Designing an antibody against a DUF559 domain

The target is a DUF559 domain-containing protein from the Parcubacteria group.

Target sequence: MTDLYNKKEYTFIRRKLRKETPKGEQILWQKLRRKTLGCKFRRQYGIGKYVVDFYCQELRLAIEVDGITHEDKADYEKERNQFLKCKNIKVLHFRSEEIFYNLDNLVEGLYNLCEELKTKL

The binder is an antibody Fv, starting from: VH: EVQLVQSGAEVKKPGASVKVSCKASGYTFTDYEMYWVRQAPGQGLEWIGEIEPESGKTNFNEKFKSRATLTVDTSTSTAYLELSSLRSEDTAVYYCARDSYYDYWGQGTLVTVSS VL: DIQMTQSPSSLSASVGDRVTITCKASQNIYDFLAWFQQKPGKAPKGLIYSADNLDSGVPSRFSGSGSGTDFTLTISSLQPEDFATYYCQQQLSYPYTFGQGTKVEIK

Here is the predicted structure of the unmutated complex.
């Protein structure tokens, strides 16, 4: 019974699946690139000492997939959020699960937000 | 009008390098990635890699990663593919293409590798 | 790498025929699939993007369908200028692989 819950083979299988499955970030990029939402997004964009997954300079909109919400980096995340907020940058957070299983609704919502932000310029 | 104009045909010996140019016009060069595809005689299409002109970031097909270099010159709106350590199987037509929904392709550059 | 398999490898059809070409991905690629037409001695030309969207200037007799792993390009009424080789390409993850091509001959 204990061996079932502690099997290292399950960890290996999960790693293999991750390598062969596109990351949520990669899937989302295919919907952001080519000005698909009517504005230019950049990948792995540096803002001060921080890097965001995607950034649209026109809208001052940053998008993060999973990567910045890890609980063991609470001090770093607070400092980063304060910095981005001081720069008047809006930050959206998505989980890969939402991208994998609800992409169309996610993209529609993001489009609507982008249109709303354009009217506030 | 969007245009991609490539450099002329090349004849190379095995072990040499070739650098193919792709001059873009009619659009904002830094707004779209540029990718490269090749086609050996009588064969299908093979994706080589891409470059983001603004950042210089590249992504490659692993098959070419050790021998291919992609660069851009944003001041002239020109993309470059350099392929080193050429072999006879590298004989192909090399295309640049803008990565967009309304795709635009260069006219192709024949590279012939023969001893 | 994501493998793309086209069927058939070649076909012959008459003007006016309905032609169907299939493309199968080795894993889920959602709708990230494009179709290209290539005539001899010419660069490829985009026909369909995102599985079912016609590229600019492409005649309405061309249509695409499918999602996930199974995709179809249809020519509703084959014309003499449609003699070409057709390629699918997955655009989800690197390398953006092409299918092996389908040669359409008009007879």
């Amino acid at each position: 019974m204990t061996d079932l819950y502690n099997k290292k083979e399950y960890t290996f299988i999960r790693r293999k699946l991750r390598k062969e499955t596109p990351k949520g970030e990669q899937i989302l990029w295919q919907k952001l690139r080519r000005k698909t939402l009517g504005c230019k997004f950049r990948r792995q964009y540096g803002i001060g000492k921080y890097v965001v997954d995607f950034y649209c300079q026109e809208l001052r909109l940053a998008i993060e997939v999973d990567g910045i919400t890890h609980e063991d980096k609470a001090d770093y995340e607070k400092e980063r959020n304060q910095f981005l907020k001081c720069k008047n940058i809006k930050v959206l957070h998505f989980r890969s699960e939402e991208i994998f299983y609800n992409l169309d609704n996610l993209v529609e919502g993001l489009y609507n937000l982008c249109e709303e932000l354009k009217t506030k310029l | 009008e969007v245009q991609l104009v490539q450099s002329g045909a090349e004849v190379k010996k095995p072990g040499a390098s070739v650098k193919v140019s792709c001059k873009a016009s009619g659009y904002t060069f830094t707004d779209y990635e540029m990718y490269w595809v090749r086609q050996a005689p009588g064969q299908g299409l093979e994706w080589i890699g891409e470059i983001e002109p603004e950042s210089g970031k590249t992504n490659f097909n692993e098959k070419f990663k050790s021998r291919a270099t992609l660069t851009v010159d944003t001041s002239t709106s020109t993309a470059y593919l350099e392929l080193s350590s050429l072999r006879s199987e590298d004989t192909a037509v090399y295309y640049c293409a803008r990565d967009s929904y309304y795709d635009y392709w260069g006219q192709g550059t024949l590279v012939t590798v023969s001893s | 790498d994501i493998q793309m398999t086209q069927s058939p490898s070649s076909l012959s059809a008459s003007v006016g025929d309905r032609v169907t070409i299939t493309c199968k991905a080795s894993q889920n690629i959602y709708d990230f699939l494009a179709w290209f037409q290539q005539k001899p001695g010419k660069a490829p030309k985009g026909l369909i993007y995102s599985a079912d969207n016609l590229d600019s200037g492409v005649p309405s007799r061309f249509s695409g369908s499918g999602s996930g792993t199974d995709f179809t390009l249809t020519i509703s009424s084959l014309q003499p200028e449609d003699f070409a080789t057709y390629y699918c390409q997955q655009q989800l993850s690197y390398p953006y692989t092409f299918g092996q091509g389908t040669k359409v001959e008009i007879k």

The site is mostly helical and rich in positive charge. Helices supply Ile27, Trp29, Gln30, Lys31, Arg33, Arg34, Phe100, Leu103 and Asp104, while loops add Lys35, Lys40 and Arg42. Target residues carry no prefix. Binder residues are marked H: (heavy) or L: (light) and numbered sequentially along each chain. Every structure and outcome here is computed, and none rests on a binding measurement.

At the start, heavy-chain acids pair with the target's lysines and arginines, while the light chain's aromatic rings lie against Ile27 and its neighbors. Each design is compared with its parent, the best design so far.

Design 1, H:Tyr101Leu + L:Tyr30Leu + L:Tyr94Trp, ranks worse than the starting antibody. In the parent, H:Tyr101 in CDR-H3 rests against Arg34 and hydrogen-bonds to Thr36, L:Tyr30 in CDR-L1 covers Ile27, and L:Tyr94 in CDR-L3 hydrogen-bonds to Arg43. The replacements all lack a hydroxyl, which may matter, but the model cannot place the variant reliably, so its contacts are unknown.

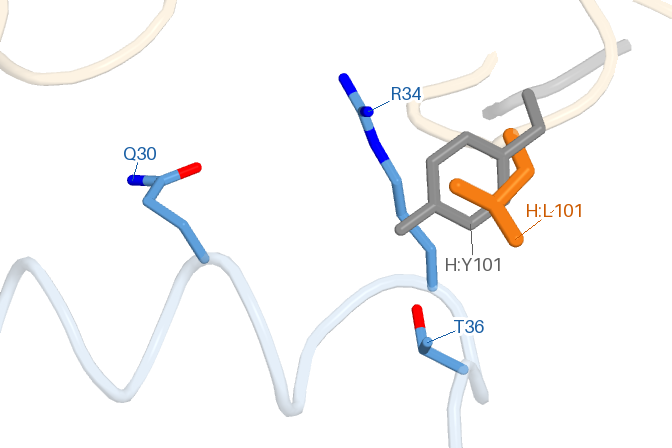
H:Tyr101Leu near Gln30, Arg34 and Thr36, with the old side chain gray, the new one orange and target residues blue. Throughout, dashed lines are the polar contacts of just the one model drawn; the description keeps to bonds found in a majority of the models.

With design 2, H:Glu33Phe + L:Tyr96Phe, the modelled interaction gets much stronger. H:Glu33 in CDR-H1 gives up salt bridges to Arg33 and Arg43, and the new ring lies against Trp29 and Arg33. In CDR-L3, L:Phe96 replaces hydrogen bonds to Gln30 and Arg33 with packing against Gln30. Burying polar groups costs them their water, so this patch plausibly prefers nonpolar rings, even beside an arginine. The mutations share the credit, and both pass into the new parent.

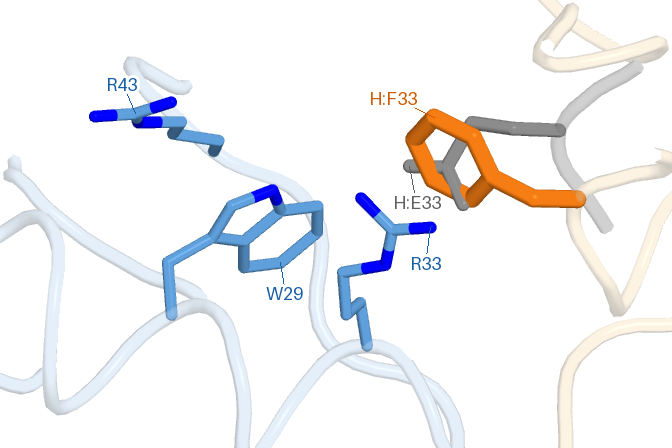
H:Glu33Phe with Trp29, Arg33 and Arg43.

Design 3, H:Asp31Arg + L:Ser50Arg + L:Tyr94Leu, is computed to be highly unfavorable. The parent's H:Asp31 pairs with Lys35, L:Ser50 in CDR-L2 hydrogen-bonds to Lys31, and L:Tyr94 now hydrogen-bonds to Arg33. No dependable complex emerges, but arginines facing lysines would be expected to repel, and leucine cannot supply the hydrogen bond.

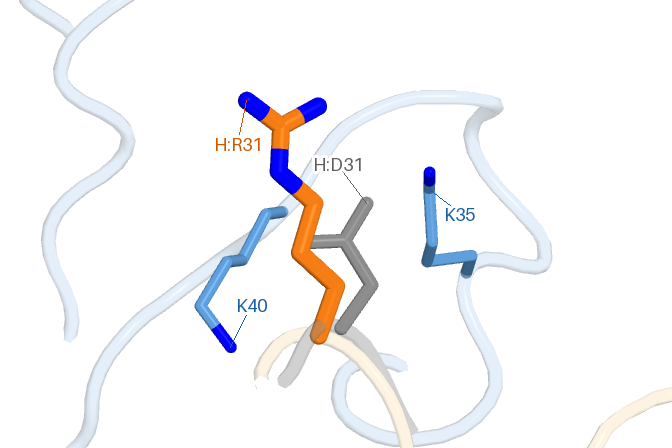
H:Asp31Arg, overlaid on the parent's pose, with Lys35 and Lys40.

Design 4, H:Ser100Tyr + H:Tyr101Lys + L:Phe96Leu, is far less likely to bind, by the model. In the parent, H:Ser100 only grazes Arg34, H:Tyr101 lies along Lys35 and Thr36, and L:Phe96 meets Gln30. The variant's position is uncertain. Added bulk and positive charge beside Arg34 and Lys35 are possible causes.

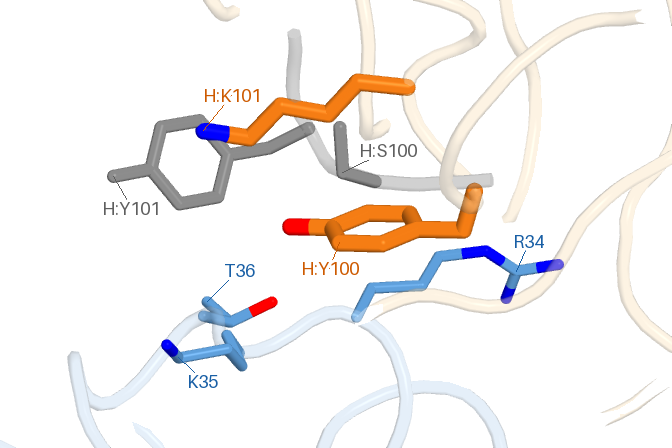
H:Ser100Tyr + H:Tyr101Lys, overlaid on the parent's pose, with Arg34, Lys35 and Thr36.

Design 5, H:Tyr101Leu + L:Tyr94Gln + L:Phe96Asp, ranks much worse. It removes the rings that meet Lys35, Thr36, Arg33 and Gln30, and the model finds no convincing arrangement. An acid may seem suited to a basic target, but at L:96 it could be buried without a good partner.

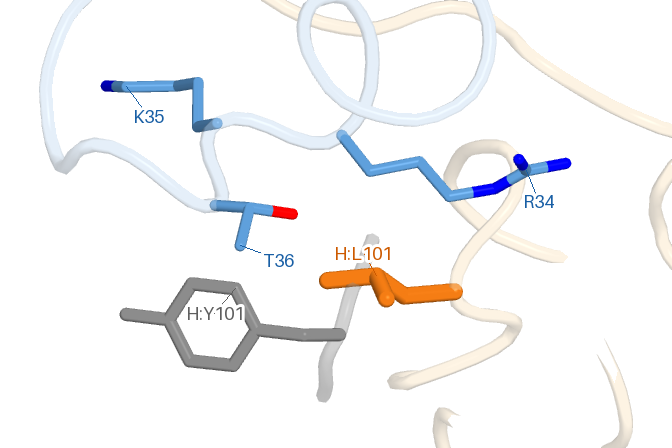
H:Tyr101Leu, overlaid on the parent's pose, with Arg34, Lys35 and Thr36.

For design 6, L:Phe32Gln + L:Phe96Gln, the modelled interaction is far weaker. The parent's L:Phe32, in CDR-L1, nestles among Ile27, Gln30, Lys31 and Leu103, while L:Phe96 also touches Gln30. Flexible, polar glutamines probably replace these flat surfaces poorly, though there is no trustworthy structure to confirm it.

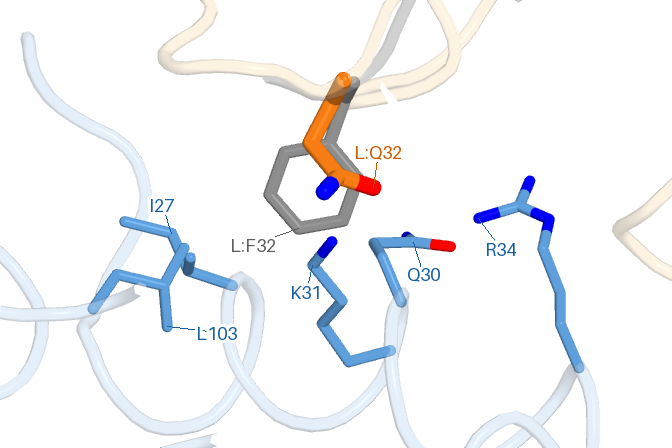
L:Phe32Gln, overlaid on the parent's pose, with Ile27, Gln30, Lys31 and Leu103.

Design 7, L:Phe32Tyr + L:Ser50Asp + L:Phe96Tyr, also ranks far below the parent. L:Tyr32 hydrogen-bonds to the Ile27 backbone, L:Asp50 turns a hydrogen bond with Lys31 into a salt bridge, and L:Tyr96 regains its bonds to Gln30 and Arg33. Nearby, L:Gln91 loses its packing against Arg34. The new polar contacts look attractive, but they may not repay the cost of shedding water.

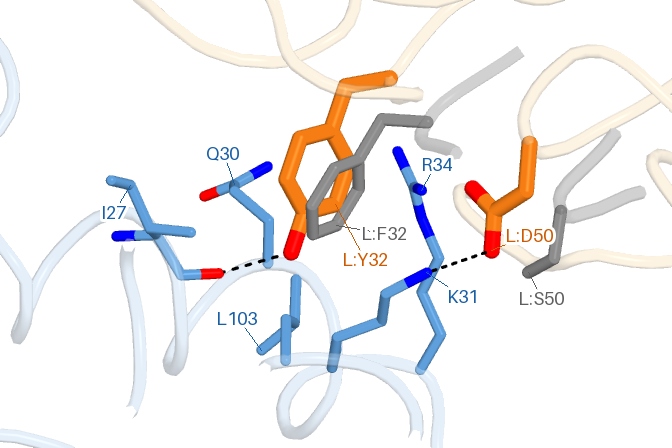
L:Phe32Tyr + L:Ser50Asp with Ile27, Gln30, Lys31, Arg34 and Leu103.

Design 8, H:Lys57Gln + H:Ser100Gly + H:Tyr101Ala, is computed to be favorable. Where H:Tyr101 lay against Lys35 and Thr36, the alanine makes a backbone-to-backbone hydrogen bond with Arg34. H:Gly100, like the serine, just brushes that arginine. H:57 in CDR-H2 has no lasting contact either way, but loses a positive charge. Small residues may let CDR-H3 settle closer, although no mutation is tested alone. All three are carried forward.

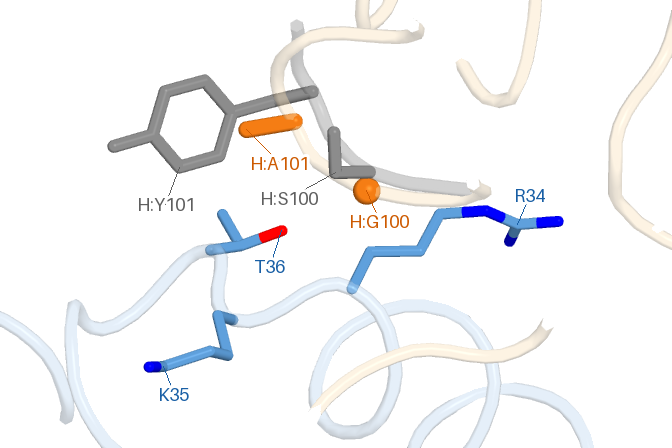
H:Ser100Gly + H:Tyr101Ala with Arg34, Lys35 and Thr36.

The model makes design 9, H:Asp31Glu + L:Phe32Gly + L:Ser50Ala, much less likely to bind. H:Glu31 keeps the salt bridge to Lys35, but L:Ala50 loses the hydrogen bond to Lys31, and L:Gly32 abandons the ring's contacts with Ile27, Gln30, Lys31 and Leu103. The gap left by the phenylalanine is the likeliest cause.

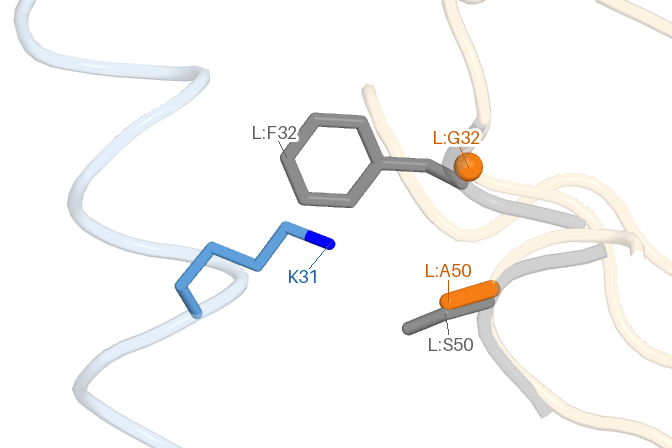
L:Phe32Gly + L:Ser50Ala beside Lys31, with the parent overlaid on the new pose.

Design 10, H:Asp99Tyr + H:Gly100Tyr + L:Asp31Trp, ranks far worse. In the parent, H:Asp99 in CDR-H3 bridges Arg33 and Arg34, H:Gly100 skims Arg34, and L:Asp31 pairs with Lys31, although it sits near the like-charged Asp104. The variant cannot be positioned with confidence. Its large rings presumably crowd the interface while removing useful charge.

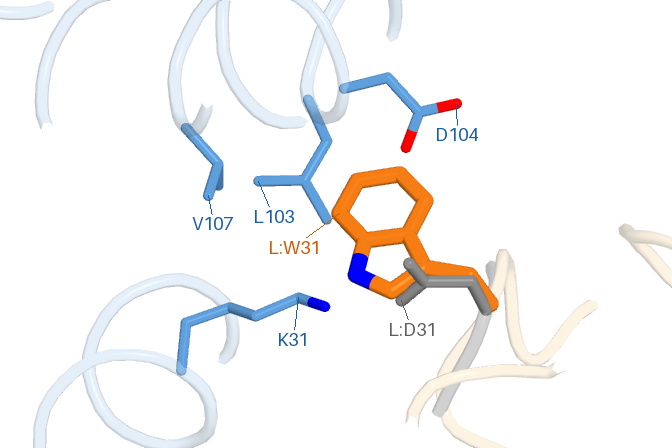
L:Asp31Trp, overlaid on the parent's pose, with Lys31, Leu103, Asp104 and Val107.

In design 11, H:Phe33Tyr + H:Glu54Asp + H:Gly100Arg, the modelled interaction gets much weaker. H:Tyr33 still meets Trp29 and Arg33. The shorter H:Asp54 in CDR-H2 keeps salt bridges to Lys40 and Arg42 but no longer packs along Arg42. H:Arg100 hydrogen-bonds to the Arg34 backbone, yet Arg34 loses its salt bridge with H:Asp99 and its backbone bond with H:Ala101. This suggests that a long, basic side chain unsettles the loop.

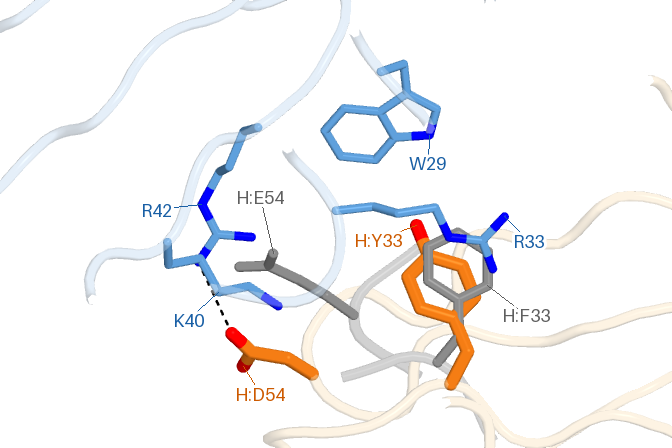
H:Phe33Tyr + H:Glu54Asp with Trp29, Arg33, Lys40 and Arg42.

Design 12, H:Tyr32Glu + H:Phe33Asn + H:Gly100Gln, is computed to be strongly unfavorable. It strips CDR-H1 of the rings that lie against Lys35, Trp29 and Arg33, and enlarges the residue beside Arg34. The binding mode is unresolved, but polar replacements would poorly cover Trp29 and the hydrocarbon stems of the basic residues.

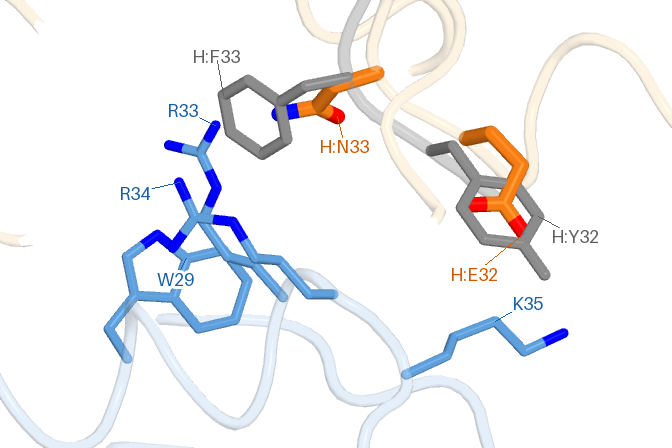
H:Tyr32Glu + H:Phe33Asn, overlaid on the parent's pose, with Trp29, Arg33, Arg34 and Lys35.

Design 13, H:Tyr32Thr + H:Phe33Leu + H:Asp99Ile, falls far behind in rank. H:Thr32 no longer holds Lys35, while H:Leu33 retains contact with Trp29 and Arg33. H:Ile99 touches Arg34 but cannot form the aspartate's salt bridges to Arg33 and Arg34. H:Asp103 now pairs with Arg34, apparently without making up for the losses.

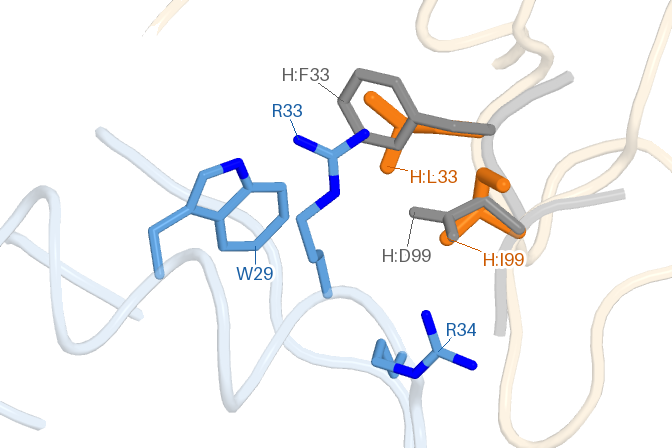
H:Phe33Leu + H:Asp99Ile with Trp29, Arg33 and Arg34.

Design 14, H:Asp103Val + L:Tyr30Leu + L:Asp52Thr, is more likely to bind, by the model, and becomes the parent. L:Leu30 covers Ile27, Phe100 and Leu103, as the tyrosine does in the previous parent. H:103 in CDR-H3 and L:52 in CDR-L2 make no stable target contact before or after, so the contacts do not explain the gain. L:Tyr30Leu also appears in design 1, which shows how little a grouped result says about one mutation.

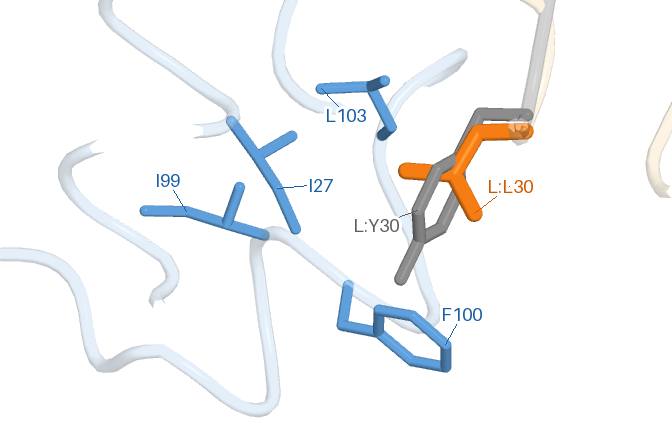
L:Tyr30Leu with Ile27, Ile99, Phe100 and Leu103.

With design 15, H:Asp99Trp + H:Ala101Tyr, the modelled interaction weakens sharply. H:Tyr101 keeps the backbone bond to Arg34 and adds contact with Thr36. H:Trp99, however, loses the salt bridges to Arg33 and Arg34 and hardly reaches Arg34. Losing the acid is a likely cause, though the added bulk may contribute.

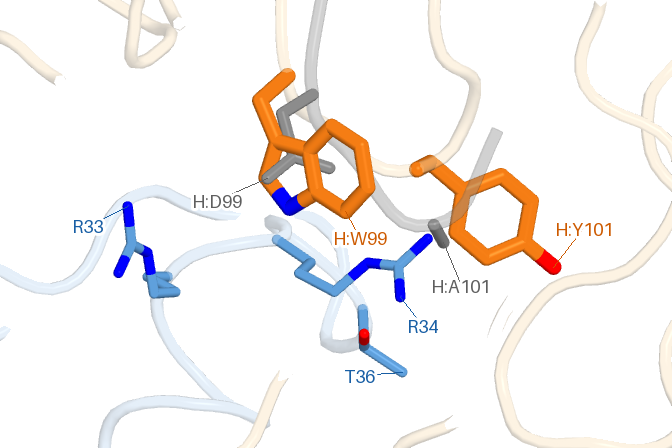
H:Asp99Trp + H:Ala101Tyr with Arg33, Arg34 and Thr36.

Design 16, H:Tyr32Phe + H:Phe33Leu + H:Glu52Arg, ranks much worse. In the parent, H:Tyr32 leans on Lys35, H:Phe33 meets Trp29 and Arg33, and H:Glu52 in CDR-H2 lightly touches Trp29. The model settles on no clear complex. Reversing a charge near so many basic residues, while shrinking H:33, could account for this.

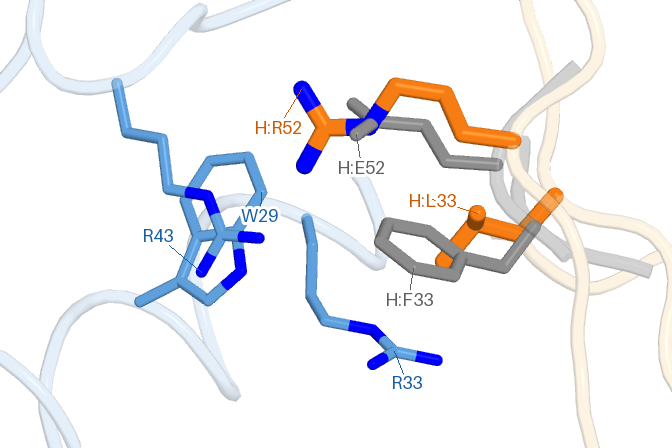
H:Phe33Leu + H:Glu52Arg, overlaid on the parent's pose, with Trp29, Arg33 and Arg43.

The best design overall is design 14, which carries the mutations of designs 2 and 8 along with its own. It ranks far better than the start, and its interface is predicted with confidence.

Final sequence: VH: EVQLVQSGAEVKKPGASVKVSCKASGYTFTDYFMYWVRQAPGQGLEWIGEIEPESGQTNFNEKFKSRATLTVDTSTSTAYLELSSLRSEDTAVYYCARDGAYVYWGQGTLVTVSS VL: DIQMTQSPSSLSASVGDRVTITCKASQNILDFLAWFQQKPGKAPKGLIYSATNLDSGVPSRFSGSGSGTDFTLTISSLQPEDFATYYCQQQLSYPFTFGQGTKVEIK

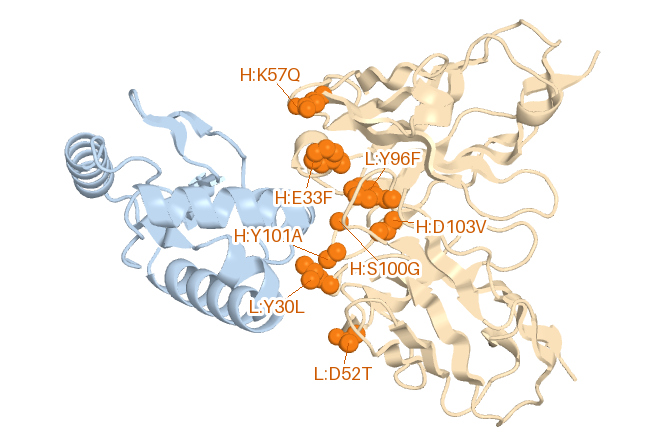
The whole final complex, with the target pale blue, the binder pale orange and side chains that differ from the start as orange spheres.

The predictions favor a binder that combines well-placed acids with nonpolar packing, though every mutation was tested in a group. The acids are H:Asp99 for Arg33 and Arg34, H:Glu50 for Arg33, H:Glu54 for Lys40 and Arg42, H:Asp31 for Lys35, and L:Asp31 for Lys31. The packing comes from H:Phe33 against Trp29 and Arg33, H:Tyr32 against Lys35, L:Phe32 between Ile27 and Lys31, and L:Leu30 on Ile27, Phe100 and Leu103. Phenylalanine is also favored at L:96. Small residues at H:100 and H:101 go with a backbone bond to Arg34, while L:Ser50 and L:Tyr94 supply hydrogen bonds to Lys31 and Arg33.

The predictions argue against new positive charges facing the site, bulk at H:100, and losing the acid at H:99. They also disfavor designs that shrink the phenylalanines or make them polar, even when this adds hydrogen bonds.